Mutating a minibinder against DivK

The target was the polar-differentiation response regulator DivK from Planctomycetia, possibly a single domain of it.

Target sequence: MASPPSRSPDAPARNSRVLIVDDNKDLALSLARLLSILGYEVRTEFDGARGIEAAREFQPRAILLDIGLPRIDGYQVARTLRDEGLNMLIIAISGYGQEEDRRRSQQAGMDHHVTKPVDVKTIASLIGDPA

Starting binder: DEDDEDDEEEEDRYFFRFDFDKKNKKEIIRDAFESLPLYITSYKKFGGNDKLTPEEKLEKLRKLREEKLKEFASHDKKTFKDKIKKFILDFFQ

All the structures and binding effects here were computed, and only experiments could confirm them.

In round one, p.Phe20Met/p.Ile88Asp was predicted to diminish binding sharply. Binder Phe20 had rested on target Ile37, and binder Ile88 on the target's helical patch of Leu34, Ile37 and Leu38. The variant could not be placed reliably. Burying a charged aspartate against such greasy side chains was probably costly, though the two mutations were not separated. The starting design remained the incumbent.

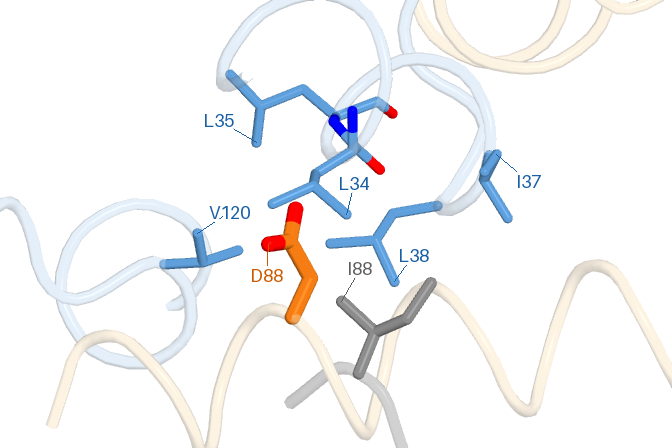
The p.Ile88Asp variant laid onto the earlier pose near target Leu34, Ile37 and Leu38, with the old side chain gray, the new one orange and target residues blue. Throughout, dashed lines are the polar contacts of just the one model drawn; the text follows the consensus of the predictions, so the two can differ.

Round two tried p.Ser42Arg, and predicted binding was essentially unchanged. The serine had sat against target Pro117, whereas the longer arginine lay on target Leu27. Binder Tyr39 lost its own contact with that leucine, and binder Ser35 left target Arg33. The gains and losses apparently cancelled, and the incumbent stayed.

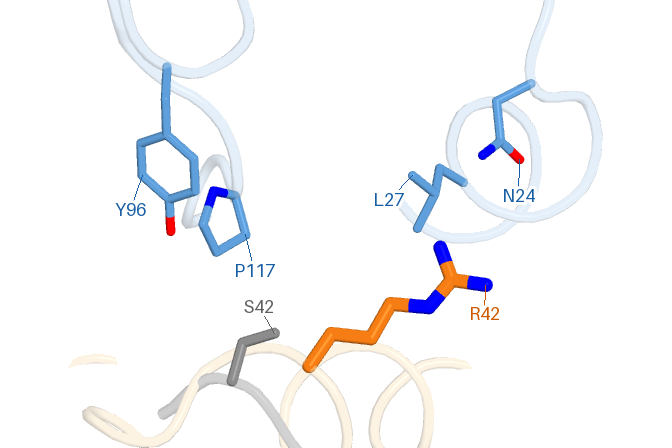
The p.Ser42Arg mutation with target Leu27 and Pro117.

With p.Arg13Ile/p.Phe15Ala/p.Leu36Val, round three gave what was expected to be a far weaker binder. Binder Arg13 had hydrogen-bonded to target Thr44, Phe15 had covered target Glu41 and Phe58, and Leu36 had touched target Leu34. No dependable pose emerged. Removing a ring and shortening a leucine may have stripped away too much packing, but no single mutation could be blamed.

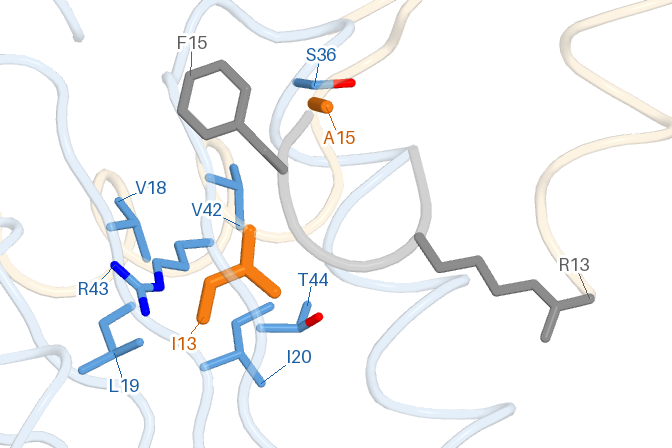
The p.Phe15Ala/p.Arg13Ile mutations laid onto the earlier pose, near target Val42, Arg43 and Thr44.

Predicted binding was weaker in round four, with p.Lys85Asn. Both side chains touched target Leu38, but lysine's long carbon stem probably suited a leucine better than a short, polar amide did. Contacts also shifted elsewhere, with binder Phe92 leaving target Leu34 and binder Phe15 moving from target Glu41 to Arg43. The lysine was kept.

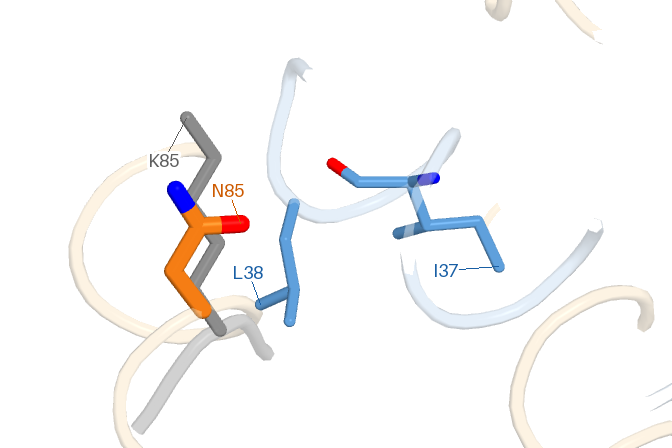
The p.Lys85Asn mutation beside target Ile37 and Leu38.

Round five's p.Ser35Gln/p.Phe92Gln was predicted to diminish binding greatly. At binder position 35, glutamine kept the serine's contacts with target Arg33 and Leu34 but lost Ser30. Binder Phe92 had spanned target Leu34, Asp119 and Val120. Its replacement still touched Asp119 and hydrogen-bonded to the Val120 backbone, but no longer packed against either hydrophobic residue. The new bond seemed poor compensation, although either mutation could have contributed.

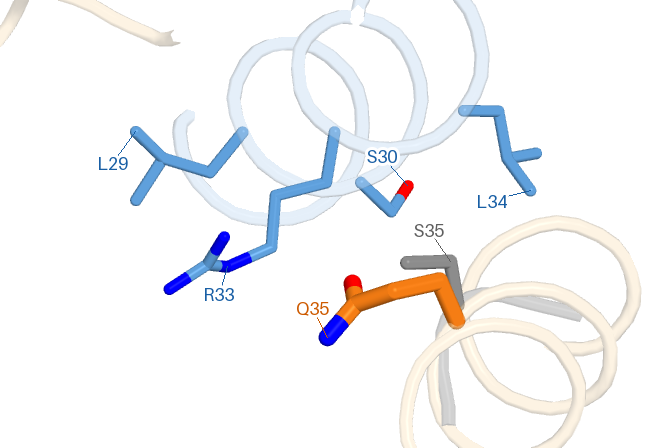
The p.Ser35Gln mutation with target Ser30, Arg33 and Leu34.

In round six, p.Phe18Leu/p.Tyr39Asn/p.Phe92Met left predicted binding much weaker. Binder Phe18 had lain on target Ser36 and Ile37, Tyr39 on target Leu27 and Leu34, and Phe92 around target Val120. With all these rings gone, the binder had no trustworthy pose. Their broad faces were plausibly needed to cover the target's helices, though their separate shares remained unknown.

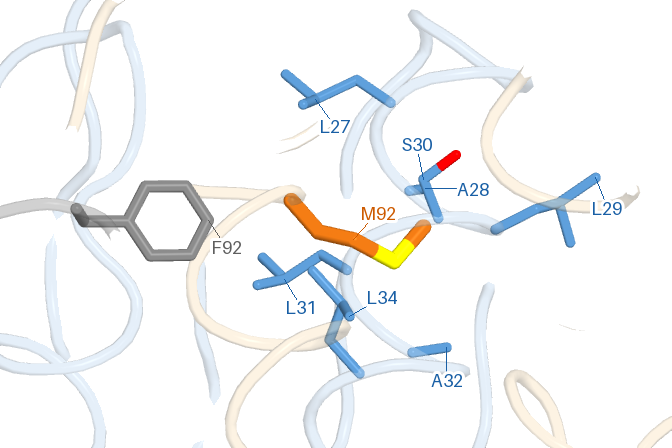
The p.Phe92Met variant laid onto the earlier pose, with target Leu27, Leu31 and Leu34.

Round seven tested p.Phe92Leu alone, and the result was expected to be a weaker binder. Leucine held on to target Val120 but missed Leu34 and Asp119, both of which the phenylalanine had reached. Binder Tyr39 picked up a contact with that valine, while binder Ser42 lost target Pro117. Being hydrophobic was apparently not enough at position 92, where the ring's reach also seemed to matter.

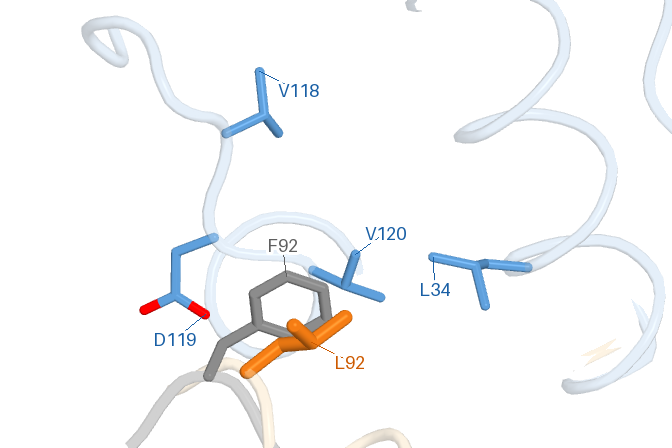
The p.Phe92Leu mutation with target Leu34, Asp119 and Val120.

The round eight mutation, p.Tyr39Arg, was predicted to diminish binding. Tyrosine had packed against target Leu27 and Leu34, but arginine found no lasting partner. Nearby, binder Ser35 and Leu38 lost target Ser30 and Asp26, respectively. A flexible, charged side chain was probably a poor match for this leucine-lined surface, and the starting design stayed in place.

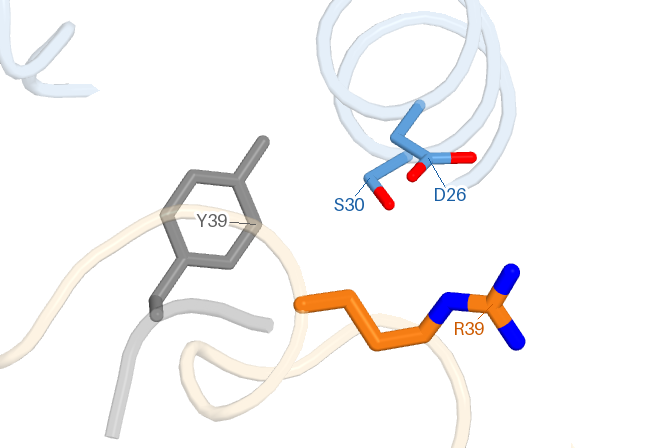
The p.Tyr39Arg mutation near target Asp26 and Ser30, with the old binder laid onto the new pose.

Round nine brought p.Phe18Tyr, which was predicted to boost binding. Tyrosine lay on target Ser36 and Ile37 just as phenylalanine had, so the contacts did not explain the gain. A hydroxyl may have suited this partly polar site while the ring preserved the packing. This variant became the incumbent.

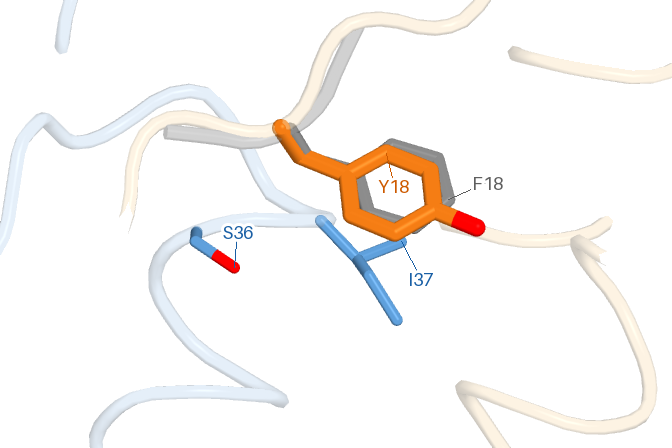
The p.Phe18Tyr mutation against target Ser36 and Ile37.

After p.Ile84Ala in round ten, predicted binding was far weaker. Neither side chain touched the target consistently, yet the salt bridge from binder Glu34 to target Arg33 disappeared. The contacts hardly accounted for so large a drop. Isoleucine may have supported the binder's own fold, holding its helices in position, and it was retained.

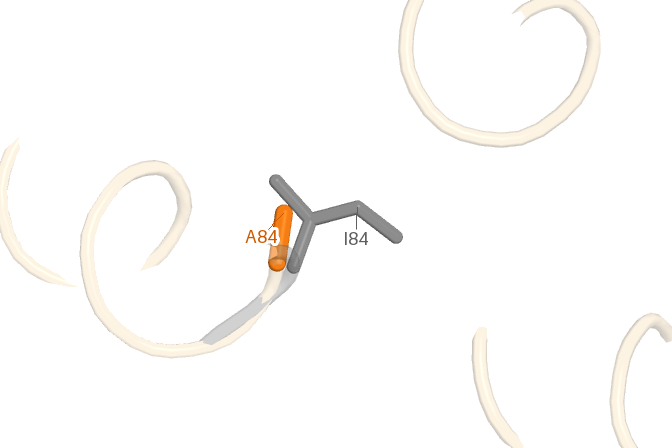
The p.Ile84Ala mutation, with no target residue close enough to be drawn.

Round eleven's p.Asp31Ser was expected to make a weaker binder. Aspartate and serine alike only grazed target Arg33 and Ile37. Binder Ile28 and Ile84 gained contacts with target Ile37, but the bridge from binder Glu34 to target Arg33 was lost. Removing a negative charge near that arginine may have been the cost, and the aspartate stayed.

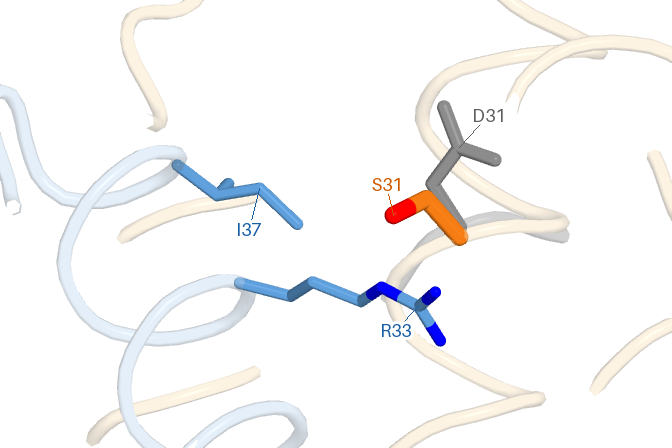
The p.Asp31Ser mutation near target Arg33 and Ile37.

In round twelve, p.Arg13His/p.Ile88Phe/p.Phe92Val was predicted to diminish binding severely. In the incumbent, binder Arg13 formed salt bridges with target Glu45 and Glu57, though it also lay near the like charges of target Arg43 and Arg50. Histidine merely brushed target Thr44. Binder Phe88 and Val92 only skimmed the surface around target Leu34, Leu38 and Val120, where their predecessors had packed. This suggested that shape mattered on the hydrophobic patch, without isolating any mutation.

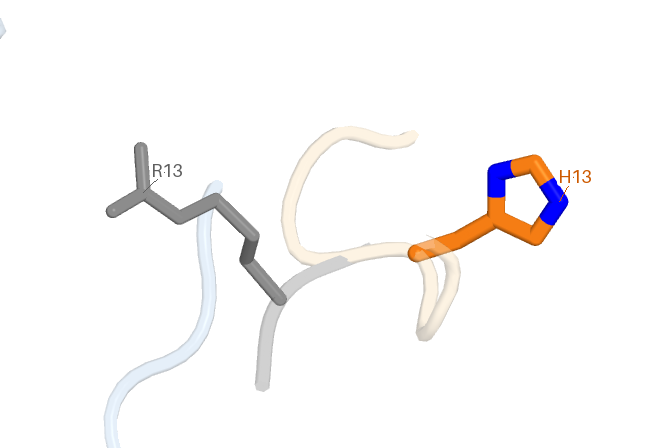
The p.Arg13His mutation, with the old binder laid onto the new pose and no target residue near enough to draw.

Predicted binding was weaker with round thirteen's p.Asp12Gln/p.Lys85Met/p.Ile88Leu. Binder Asp12 had formed a salt bridge with target Arg50, which neutral glutamine could not replace. Binder Met85 kept the contact with target Leu38, while Leu88 kept target Ile37 and Leu38 but lost Leu34. The missing charge pair or the thinner packing could each have been responsible, and none of the mutations was adopted.

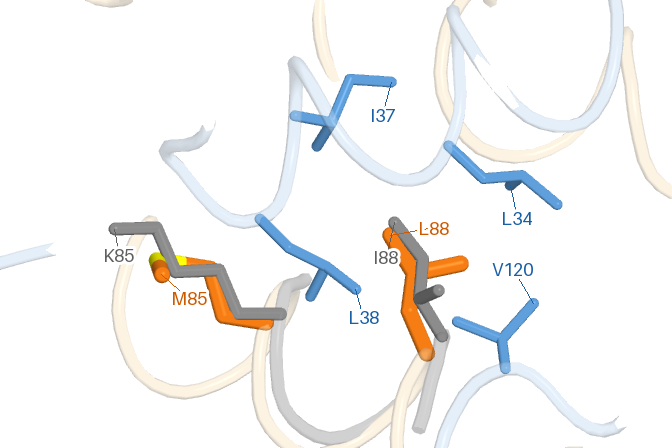
The p.Ile88Leu/p.Lys85Met mutations with target Leu34, Ile37 and Leu38.

Round fourteen tried p.Asp31Tyr and gave what was expected to be a weaker binder. The ring packed on target Arg33 and Ile37, which aspartate had scarcely reached, but binder Glu34 again lost its bridge to that arginine. Since both a small and a large neutral residue had fared worse, the negative charge at binder position 31 seemed more useful than extra contact.

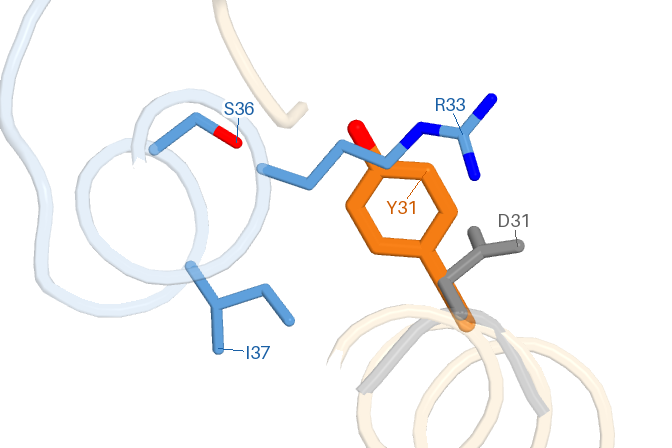
The p.Asp31Tyr mutation with target Arg33, Ser36 and Ile37.

With p.Glu11Asp in round fifteen, predicted binding held about steady. Glutamate had only brushed target Phe46, and the shorter aspartate made no persistent contact. The charge was preserved and little seemed at stake at this edge of the interface, so the incumbent stood.

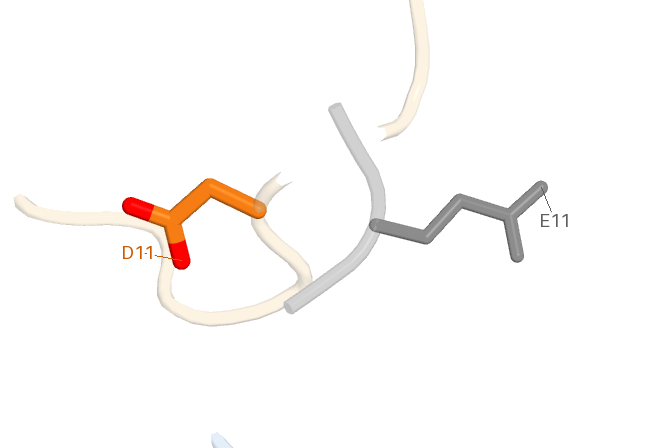
The p.Glu11Asp mutation, with the old binder laid onto the new pose and no target residue within drawing range.

Round sixteen combined p.Arg13His/p.Phe15Tyr/p.Tyr39Phe, and predicted binding was stronger. Binder Tyr15 kept the ring's packing on target Glu41 and Phe58 and added a hydrogen bond to Glu41. Binder Tyr39 had made only glancing contacts in the incumbent, whereas Phe39 settled against target Leu27, Ser30, Leu31 and Leu34, perhaps because it had no hydroxyl to bury.

Binder His13 gave up arginine's attractions and repulsions alike, and the bridge from binder Glu34 to target Arg33 vanished, so these salt bridges were apparently dispensable here. The credit could not be divided, and all three mutations passed into the new incumbent.

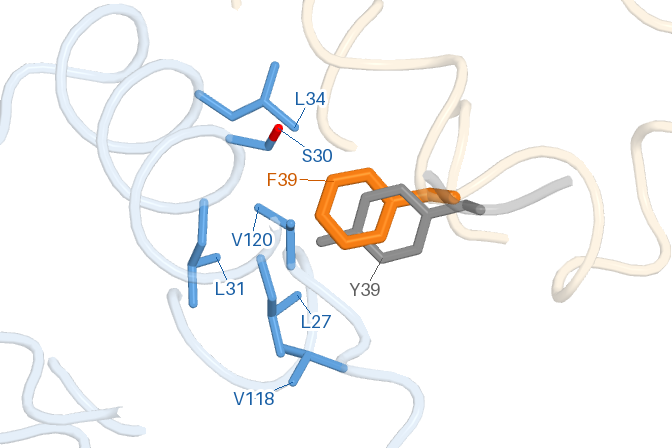
The p.Tyr39Phe mutation among target Leu27, Ser30, Leu31, Leu34, Val118 and Val120.

In round seventeen, p.Leu38Ala/p.Phe46Tyr was predicted to boost binding. Binder Leu38 had pressed on target Asp26, while alanine only grazed Asp26, Leu27 and Ser30. Binder position 46 had no stable contact with either ring. Meanwhile, binder Phe39 extended its packing to target Val118 and Val120, and binder Thr41 met target Pro117. Trimming the leucine may have let the helix sit closer, although that mutation was not tested alone. Both were carried forward.

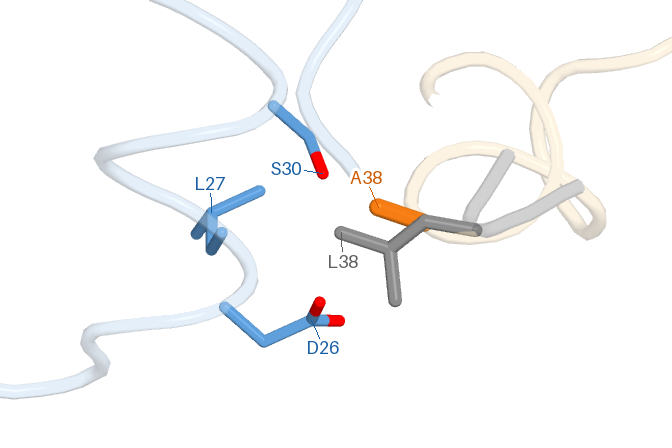
The p.Leu38Ala mutation near target Asp26, Leu27 and Ser30.

Round eighteen's p.Tyr14Leu/p.Phe39Tyr/p.Lys63Arg was expected to yield a much weaker binder. Binder Leu14 preserved the backbone hydrogen bond to target Thr44 and the packing on Phe46, and binder position 63 stayed clear of the target. Binder Tyr39, however, retained only target Leu27 and Leu34, losing Ser30, Leu31, Val118 and Val120. Binder Thr41 and Ser42 also let go of the target's Pro117 and Val118, despite a new salt bridge from binder Asp90 to target Lys121. The restored hydroxyl was the likeliest cause, though the accompanying mutations left that unproven.

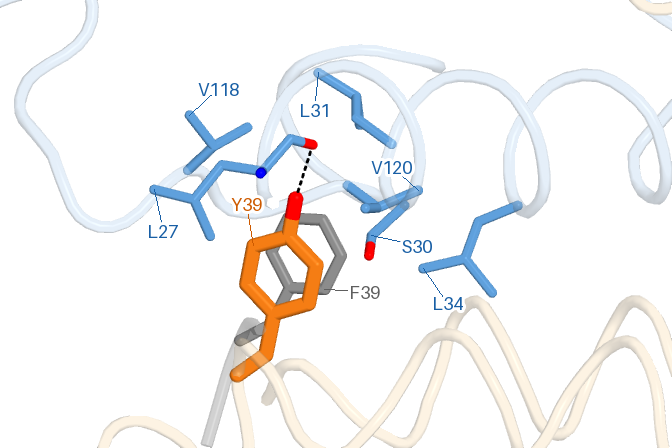
The p.Phe39Tyr mutation among target Leu27, Ser30, Leu31, Leu34, Val118 and Val120.

The best design overall was therefore the incumbent from round seventeen, carrying p.Arg13His/p.Phe15Tyr/p.Phe18Tyr/p.Leu38Ala/p.Tyr39Phe/p.Phe46Tyr. Its predicted binding was far stronger than that of the starting design, and its interface was modelled with confidence.

Final binder: DEDDEDDEEEEDHYYFRYDFDKKNKKEIIRDAFESLPAFITSYKKYGGNDKLTPEEKLEKLRKLREEKLKEFASHDKKTFKDKIKKFILDFFQ

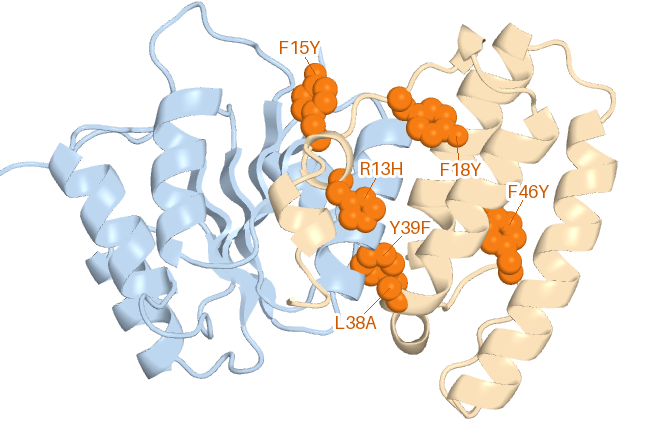
The whole final complex, with the target pale blue, the binder pale orange and side chains that differ from the start as orange spheres.

What the predictions favored against DivK was well-fitted hydrophobic cover for the target helix running from Leu27 to Leu38 and for nearby Val118 and Val120. On the binder, that meant phenylalanine at 39 and 92, isoleucine at 88, and the long stem of lysine at 85, with Phe20, Leu36 and Leu89 completing the packing. Alongside, binder Tyr14 and Phe16 formed backbone hydrogen bonds with the target strand at Thr44 and Val42. Tyrosine was favored at binder position 18 and, within a combined change, at 15, both sites where a ring met polar and nonpolar target residues together.

The preferred design also had a small residue at binder position 38, kept Ser42 hydrogen-bonded to the target's Val118 backbone, and retained Asp31 and Ile84 despite their scant direct contact. The predictions argued against charged or polar replacements on the leucine-rich patch, against a smaller side chain at binder position 92 or 84, and probably against a hydroxyl on the ring at 39.